# Side-chain replacements in an antibody Fv against a tetratricopeptide repeat protein

The target is a tetratricopeptide repeat protein from Gammaproteobacteria, or possibly one domain of it. The site is mostly helical and mixes aromatic and aliphatic side chains with charged ones.

Target sequence: MNKPLRQWLLAQASYYMEYLQPRKSIALLEAVKRFEPKNPDVYRMLSYAYLQIDRPEDSIKAADTFLQYAKPGMDTRAIKWIKGRALLKKRKKAAVK

Starting Fv: VH: QVQLVQSGAEVKKPGASVKVSCKASGYDFFDHLIHWVRQAPGQGLEWMGYIIPLLNVKNYHQNFKDRVTMTRDTSISTAYMELSRLRSDDTAVYYCARALTPSRGGHAFDPWGQGTTVTVSS VL: DIVMSQSPSSLSASVGDRVTITCKSSQSLVENPNGKKALAWYQQKPGKSPKLLIYWVSNRASGVPDRFSGSGSGTDFTLTISSLQPEDFATYYCQQYFVHVTFGQGTKLEIK

Predicted starting complex, target first:
């Protein structure tokens, strides 16, 4: 995938999340993922988008994939924050059940 | 106490760059956007853009897109705005501001930083 | 950009007066599906940073006196101060946050 197209798709995904359309954001990000399966920026955005639509298991999976592809020295505070919120939501859903 | 504390006043020459810091405290840095707004002497408020600290995503107003860079350091809960190729009409007070709510498109600002005066003169 | 037109640009009033300031947007500010209008009001005193008064048209921010109220119809929005106090002497800005951010040009409120 060329860099201008990737940048445009990630910007569109960000706009969808900002304007309360996380499902549309997920659709774009899943498409980018197929062409760039090792891009950690995609997985950080996916992890947050899945958390927004109350899919904590998918959020955790995306967060773990981020951590797998993160380069040495990359800031992991944000993805660990997202994963922590997803784990809490997963635990709350299990308790209600 | 929720606070945004900005770096001190700057005096610059035309063609230089300035980097203003904005340290957040009293809330979860990842729960809110940080916006940048400037105000020239005797003028109104001019929106420059925002950063999403959680995602490291930026959106710049078209007027600043070629000259502004917004960053953050998550280890110290600090956002930065850098404006390059300064002109005399960039003389202003520069504010950071926290979006009131991180969810559902809320972009009202509370609080604002105290402001950073940037003076650009020969 | 969405244009926010404030009026008046300045006014003078006495302590105890009822004051209204208006702001008109160049397009709808209605956010779907929540139906809320993305509009805020700020107060700024000389040499100080702006202070949030009202958001979502009519919600008062924490610590804002109830003499401040907001309303809107279509693309027309108002800030009302029901009984002007000496400390209300300031410049007031409306803000849209529907698409990016735009401020009105401001209304300077002076006490006679």

Every structure and binding effect here comes from computation, and none has been measured. Binder residues carry H: for the heavy chain or L: for the light chain, and unprefixed residues belong to the target. Numbering runs sequentially along each chain rather than following an antibody scheme. Each variant is built on and compared with the running best, initially the starting Fv.

## Variant 1: H:L54F

With H:L54F, the binder is predicted to bind far less tightly. H:Leu54, in CDR-H2, nestles among target Tyr48, Ala78, Trp81 and Ile82, whereas the phenylalanine variant has no reliable modelled complex. Both side chains are hydrophobic, so the likely problem is fitting a larger, rigid ring there.

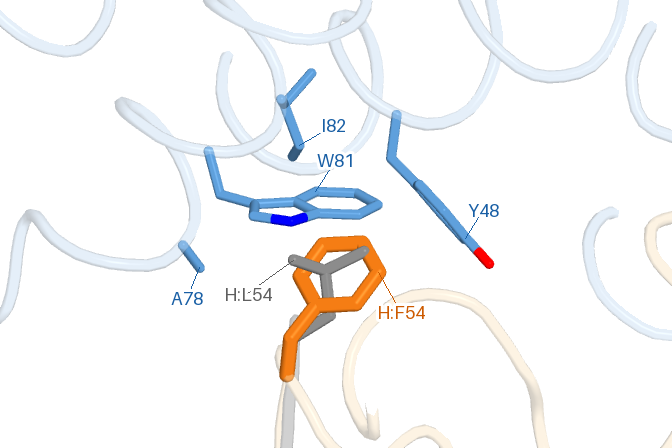
H:L54F beside target Tyr48, Ala78, Trp81 and Ile82, with the old side chain gray, the new one orange and target residues blue. Only one of the repeated predictions is pictured each time, with dashes for its possible hydrogen bonds; a bond that most other predictions lack is treated as absent in the text.

## Variant 2: H:D28Q and H:N56L

If H:D28Q and H:N56L are introduced, binding is expected to weaken sharply. H:Asp28, in CDR-H1, forms a salt bridge with target Arg85 and both hydrogen-bonds to and rests against Trp81. Neutral glutamine keeps only a glancing contact with Trp81. In CDR-H2, position H:56 just grazes Arg44 with either side chain. The lost aspartate contacts are a plausible cause, but neither replacement is tested alone.

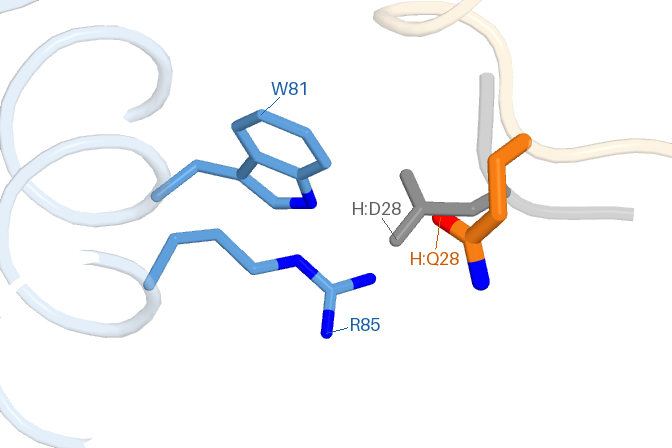
H:D28Q with target Trp81 and Arg85.

## Variant 3: H:L54W

Let's talk about H:L54W. It badly hurts predicted binding. Leucine's packing against Tyr48, Ala78, Trp81 and Ile82 again gives way to an uncertain binding mode. Tryptophan is bigger still than phenylalanine, supporting the idea that this pocket has limited room.

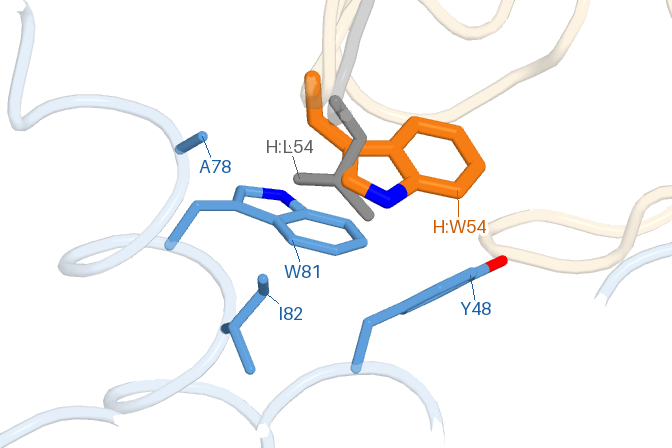
H:L54W with target Tyr48, Ala78, Trp81 and Ile82.

## Variant 4: H:F30R and H:D31Y

With H:F30R and H:D31Y, modelled binding is much weaker. In CDR-H1, H:Phe30 lies against target Arg77, Ala78 and Trp81, while H:Asp31 only brushes Trp81 and Arg85. The variant cannot be placed with confidence. Trading an aromatic ring for a positive charge beside Arg77 looks unfavorable, though the bulky tyrosine could also contribute.

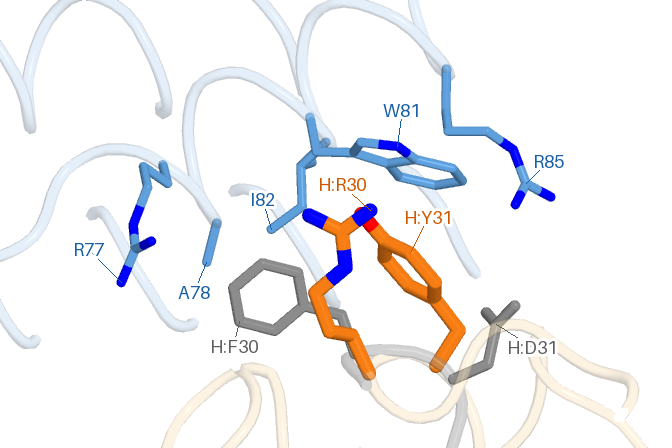
H:F30R and H:D31Y with target Arg77, Ala78, Trp81, Ile82 and Arg85.

## Variant 5: H:N56G and H:H107A

If H:N56G and H:H107A go in, predicted binding drops steeply. H:His107, in CDR-H3, contacts target Glu18 through packing and a hydrogen bond, and H:Asn56 skims Arg44. No dependable complex emerges for the pair. Alanine cannot supply that side-chain hydrogen bond, and glycine may loosen CDR-H2, so either could be responsible.

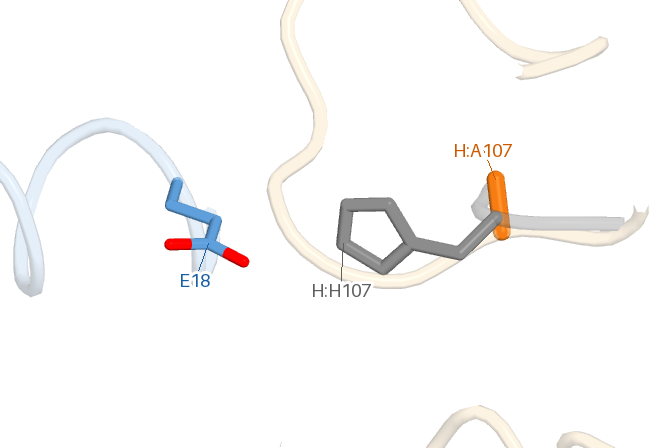
H:H107A near target Glu18, with the variant laid onto the earlier design's pose.

## Variant 6: H:R104Y

Consider H:R104Y. It greatly weakens computed binding. H:Arg104, in CDR-H3, leans on target Leu20, and the tyrosine variant has no trustworthy placement. Tyrosine could in principle pack against leucine too, so this contact doesn't explain the loss.

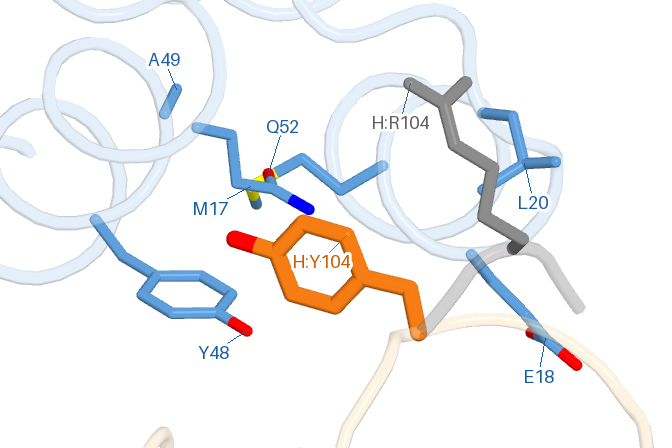
H:R104Y, overlaid on the earlier design's pose, near target Met17, Glu18, Leu20 and Tyr48.

## Variant 7: H:L55I

With H:L55I, the binder is expected to hold the target far less tightly. H:Leu55, in CDR-H2, sits against Met17, Arg44 and Tyr48, and its backbone hydrogen-bonds to Arg44. Isoleucine leaves the complex uncertain despite having the same size. It branches closer to the backbone, which may disturb the packing or the loop's shape.

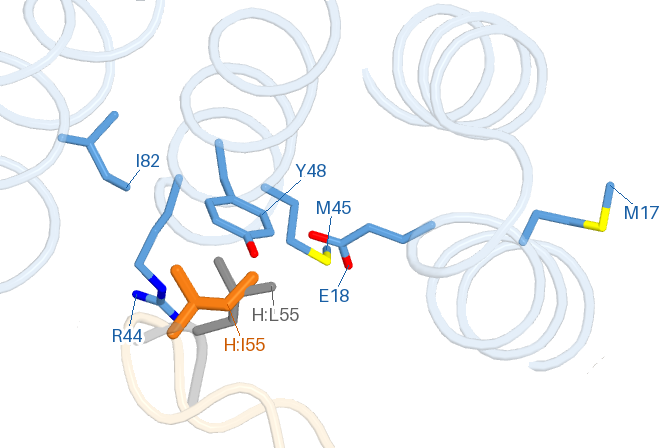
H:L55I with target Met17, Arg44, Met45 and Tyr48.

## Variant 8: H:L55I and H:S103Y

If H:L55I is combined with H:S103Y, predicted binding again weakens severely. H:Ser103, in CDR-H3, makes only slight contact with Leu20, and the variant's own contacts cannot be read reliably. Disturbing H:Leu55 already suffices for a large loss, so we learn only that the tyrosine doesn't rescue it.

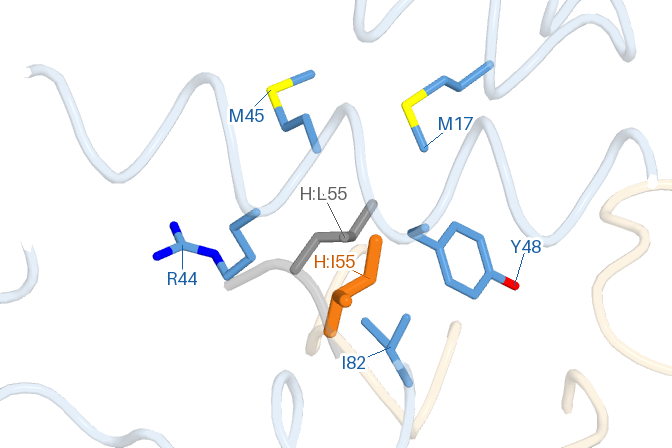
H:L55I in the paired variant, with target Met17, Arg44, Met45, Tyr48 and Ile82.

## Variant 9: H:D31E

Let's look at H:D31E. It helps predicted binding. Where aspartate hardly reaches target Trp81 and Arg85, glutamate packs against the tryptophan and forms a salt bridge with the arginine. The charge is unchanged, so the gain probably comes from the reach of one extra methylene. This variant replaces the start as the running best.

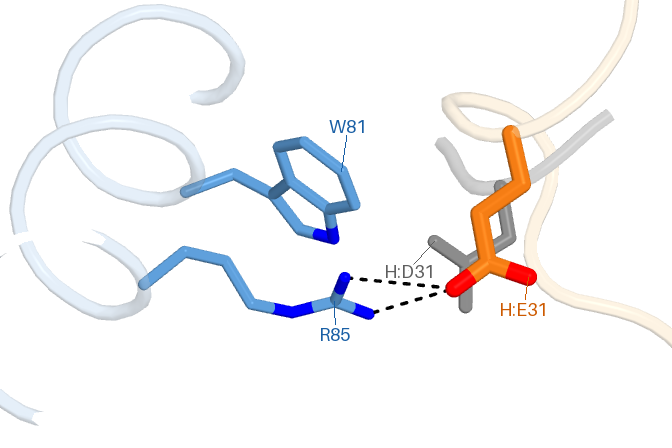
H:D31E with target Trp81 and Arg85.

## Variant 10: H:K58A and L:E31F

With H:K58A and L:E31F, the binder is predicted to bind more tightly. H:Lys58, in CDR-H2, has no consistent target contact, and alanine there just grazes Ala11. In CDR-L1, L:Glu31 skims Tyr19, whereas phenylalanine rests on Leu20. Elsewhere, H:Asn59 gains a hydrogen bond to Ser14, and framework H:Arg72 comes close to the like-charged Arg44.

Covering Leu20 with a hydrophobic ring makes chemical sense, but a shift in CDR-H2 could matter as well. Both replacements enter the running best, with the credit unresolved.

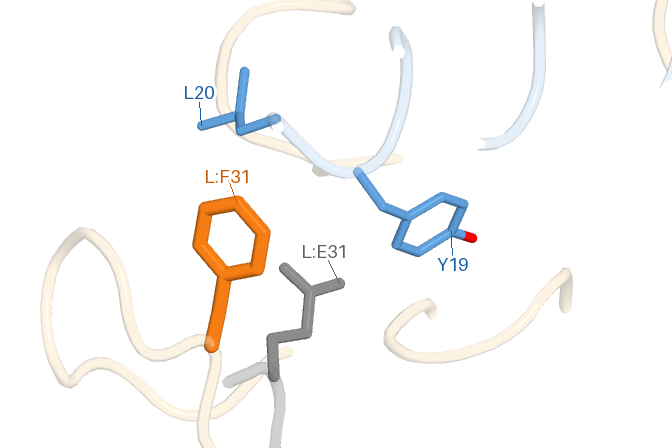
L:E31F with target Tyr19 and Leu20.

## Variant 11: H:I52N

If H:I52N is introduced, binding is expected to improve. H:Ile52, in CDR-H2, makes marginal contact with Ser14 and Glu18. Asparagine packs against Glu18 and hydrogen-bonds to it, and an amide is presumably a better neighbor for that carboxylate than a hydrocarbon is. Meanwhile, H:Asn59 moves its hydrogen bond from Ser14 to the backbone of Ala11. The replacement is carried forward.

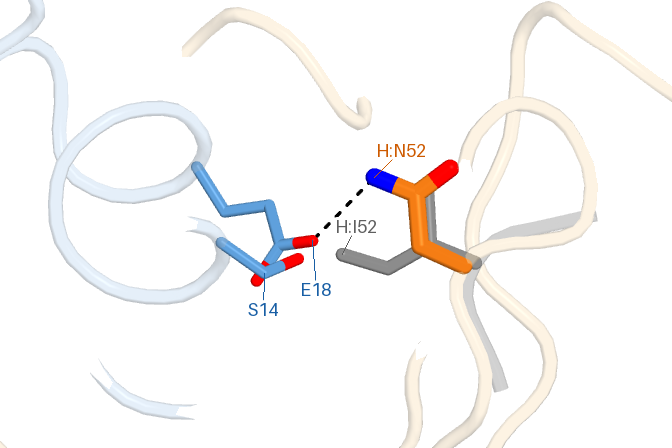
H:I52N with target Ser14 and Glu18.

## Variant 12: H:S103R

Take H:S103R. It leaves predicted binding about the same. In the running best, H:Ser103 has no persistent target contact, while arginine reaches Tyr48, packing against it and making a hydrogen bond. The cost of ordering and partly desolvating a long, charged side chain may cancel that benefit. Serine stays.

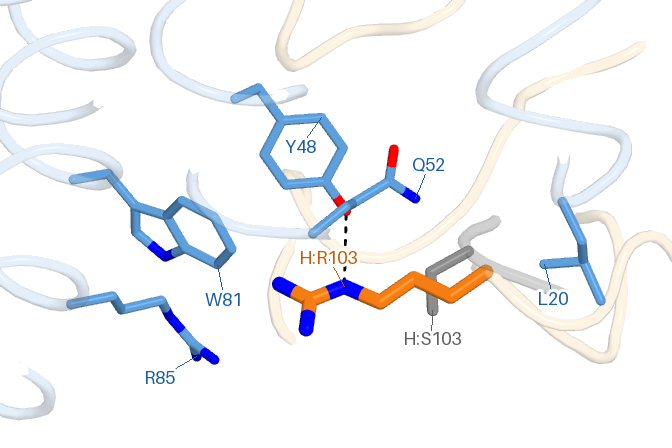
H:S103R with target Leu20, Tyr48, Gln52, Trp81 and Arg85.

## Variant 13: H:L54Y and H:L55K

With H:L54Y and H:L55K, computed binding is far weaker. H:Leu54 still occupies its pocket, and H:Leu55 now touches Ser14, Met17, Met45 and Tyr48 while keeping its backbone bond to Arg44. Replacing both yields no convincing complex. Tyrosine probably crowds the pocket like the other aromatics, and lysine would bring charge to a largely hydrophobic patch near Arg44. Their shares cannot be separated, and both leucines stay.

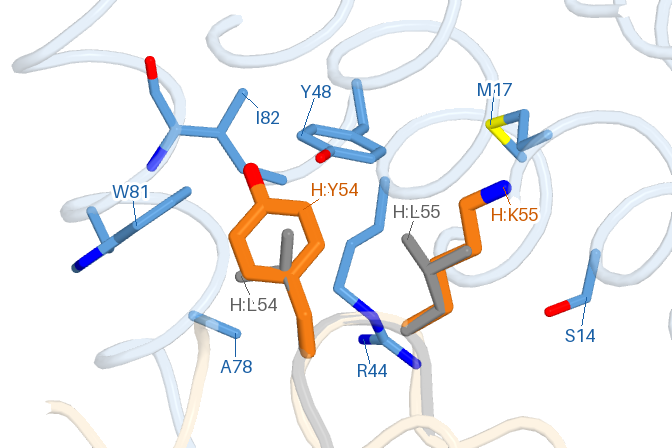
H:L54Y and H:L55K, overlaid on the earlier design's pose, near target Met17, Arg44, Tyr48 and Trp81.

## Variant 14: H:V57Y

If H:V57Y goes in, predicted binding weakens. H:Val57, in CDR-H2, fits against Ala11, Ser14 and Met45. Tyrosine keeps these partners and adds Leu10, but H:Leu55 loses its backbone bond to Arg44, and H:Asn59 loses both its hydrogen bond and its packing with Ala11. The larger ring seems to gain contact by displacing its neighbors, and valine is retained.

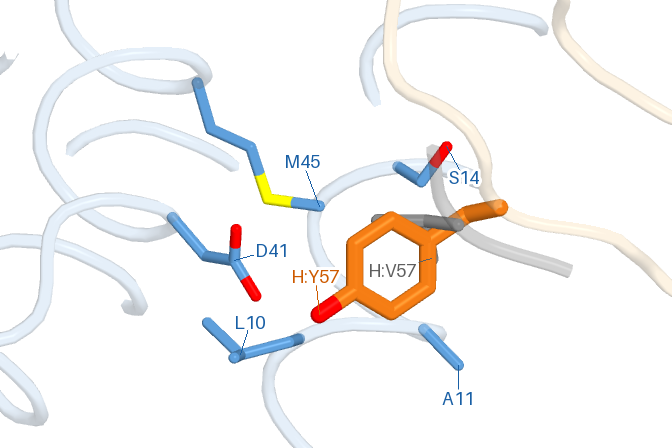
H:V57Y with target Leu10, Ala11, Ser14 and Met45.

## Variant 15: L:F31L

Let's turn to L:F31L. It makes little difference to modelled binding. L:Phe31 now lies against both Tyr19 and Leu20, whereas leucine holds no stable contact. The ring's packing therefore looks dispensable, and the gain in variant 10 may owe more to removing the glutamate or to H:K58A. The running best keeps phenylalanine.

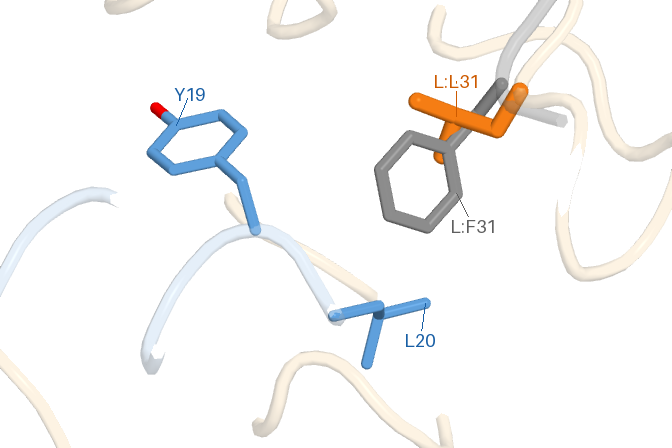
L:F31L with target Tyr19 and Leu20.

## Variant 16: L:N59S

With L:N59S, the binder is predicted to bind about as tightly. Neither side chain at this CDR-L2 position steadily engages the target, which fits a neutral result. The replacement is not kept.

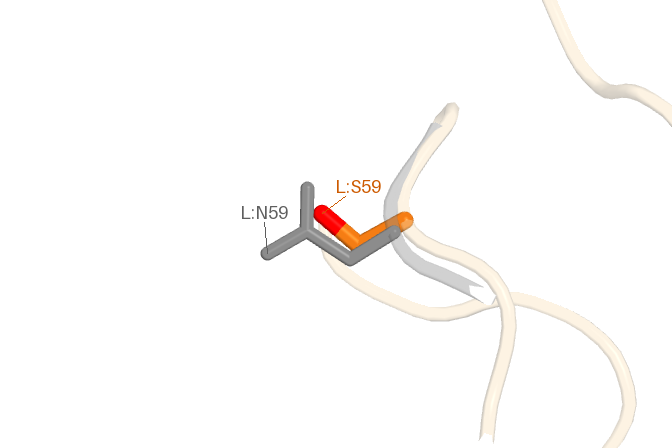
L:N59S, with no target residue close enough to be drawn.

## Variant 17: H:D28M and H:Y50K

If H:D28M and H:Y50K are introduced, binding is expected to stay about the same. Methionine preserves H:Asp28's packing against Trp81 but loses the hydrogen bond and the Arg85 salt bridge. In CDR-H2, lysine packs against Glu18 as H:Tyr50 does, exchanging a hydrogen bond for a salt bridge. Framework H:Thr74 gains packing with Asp75, and H:His107 loses it with Tyr19.

The new salt bridge may offset the lost one, or H:Glu31, absent in variant 2, may make H:Asp28 less necessary. Neither replacement is kept.

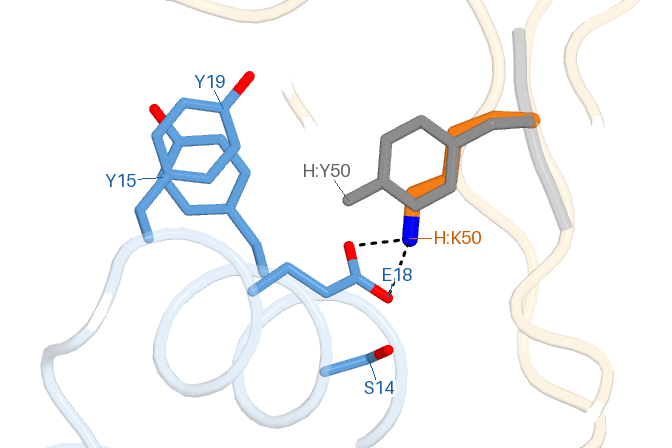
H:Y50K with target Ser14, Tyr15, Glu18 and Tyr19.

## The overall best and what this target wants

Variant 11 is the overall best. It carries H:D31E, H:I52N, H:K58A and L:E31F, has a confidently modelled interface, and is predicted to bind far better than the start.

Final Fv: VH: QVQLVQSGAEVKKPGASVKVSCKASGYDFFEHLIHWVRQAPGQGLEWMGYINPLLNVANYHQNFKDRVTMTRDTSISTAYMELSRLRSDDTAVYYCARALTPSRGGHAFDPWGQGTTVTVSS VL: DIVMSQSPSSLSASVGDRVTITCKSSQSLVFNPNGKKALAWYQQKPGKSPKLLIYWVSNRASGVPDRFSGSGSGTDFTLTISSLQPEDFATYYCQQYFVHVTFGQGTKLEIK

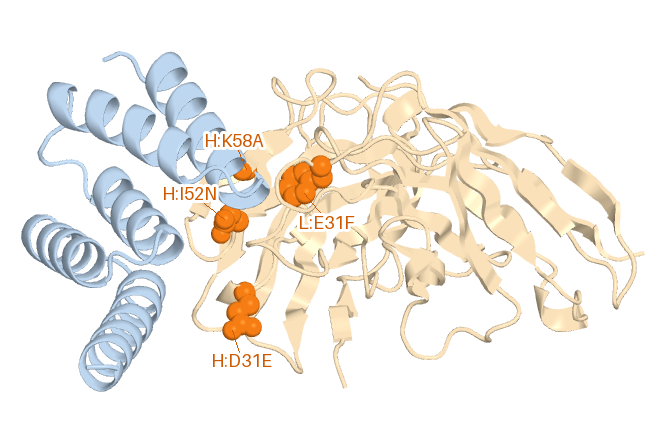
The whole final complex, with the target pale blue, the binder pale orange and side chains that differ from the start as orange spheres.

The predictions favor an interface centered on CDR-H2, with leucines at H:54 and H:55 on the hydrophobic surface around Tyr48 and compact valine at H:57. Around Trp81 and Arg85, they favor an acid long enough to reach from H:31, alongside H:Asp28 and the ring of H:Phe30, though those two are only replaced in paired variants. Target Glu18 appears to suit hydrogen-bond donors such as H:Asn52 and H:Tyr50. Position L:31 accepts phenylalanine or leucine, and keeping H:Arg104 and H:His107 is the cautious choice.

The predictions argue against aromatics at H:54, isoleucine at H:55 and tyrosine at H:57 or H:104. More tentatively, they disfavor positive charge at H:30 or H:55, close to the target's arginines. Extra contacts alone don't ensure better predicted binding, so check what a larger side chain costs its neighbors.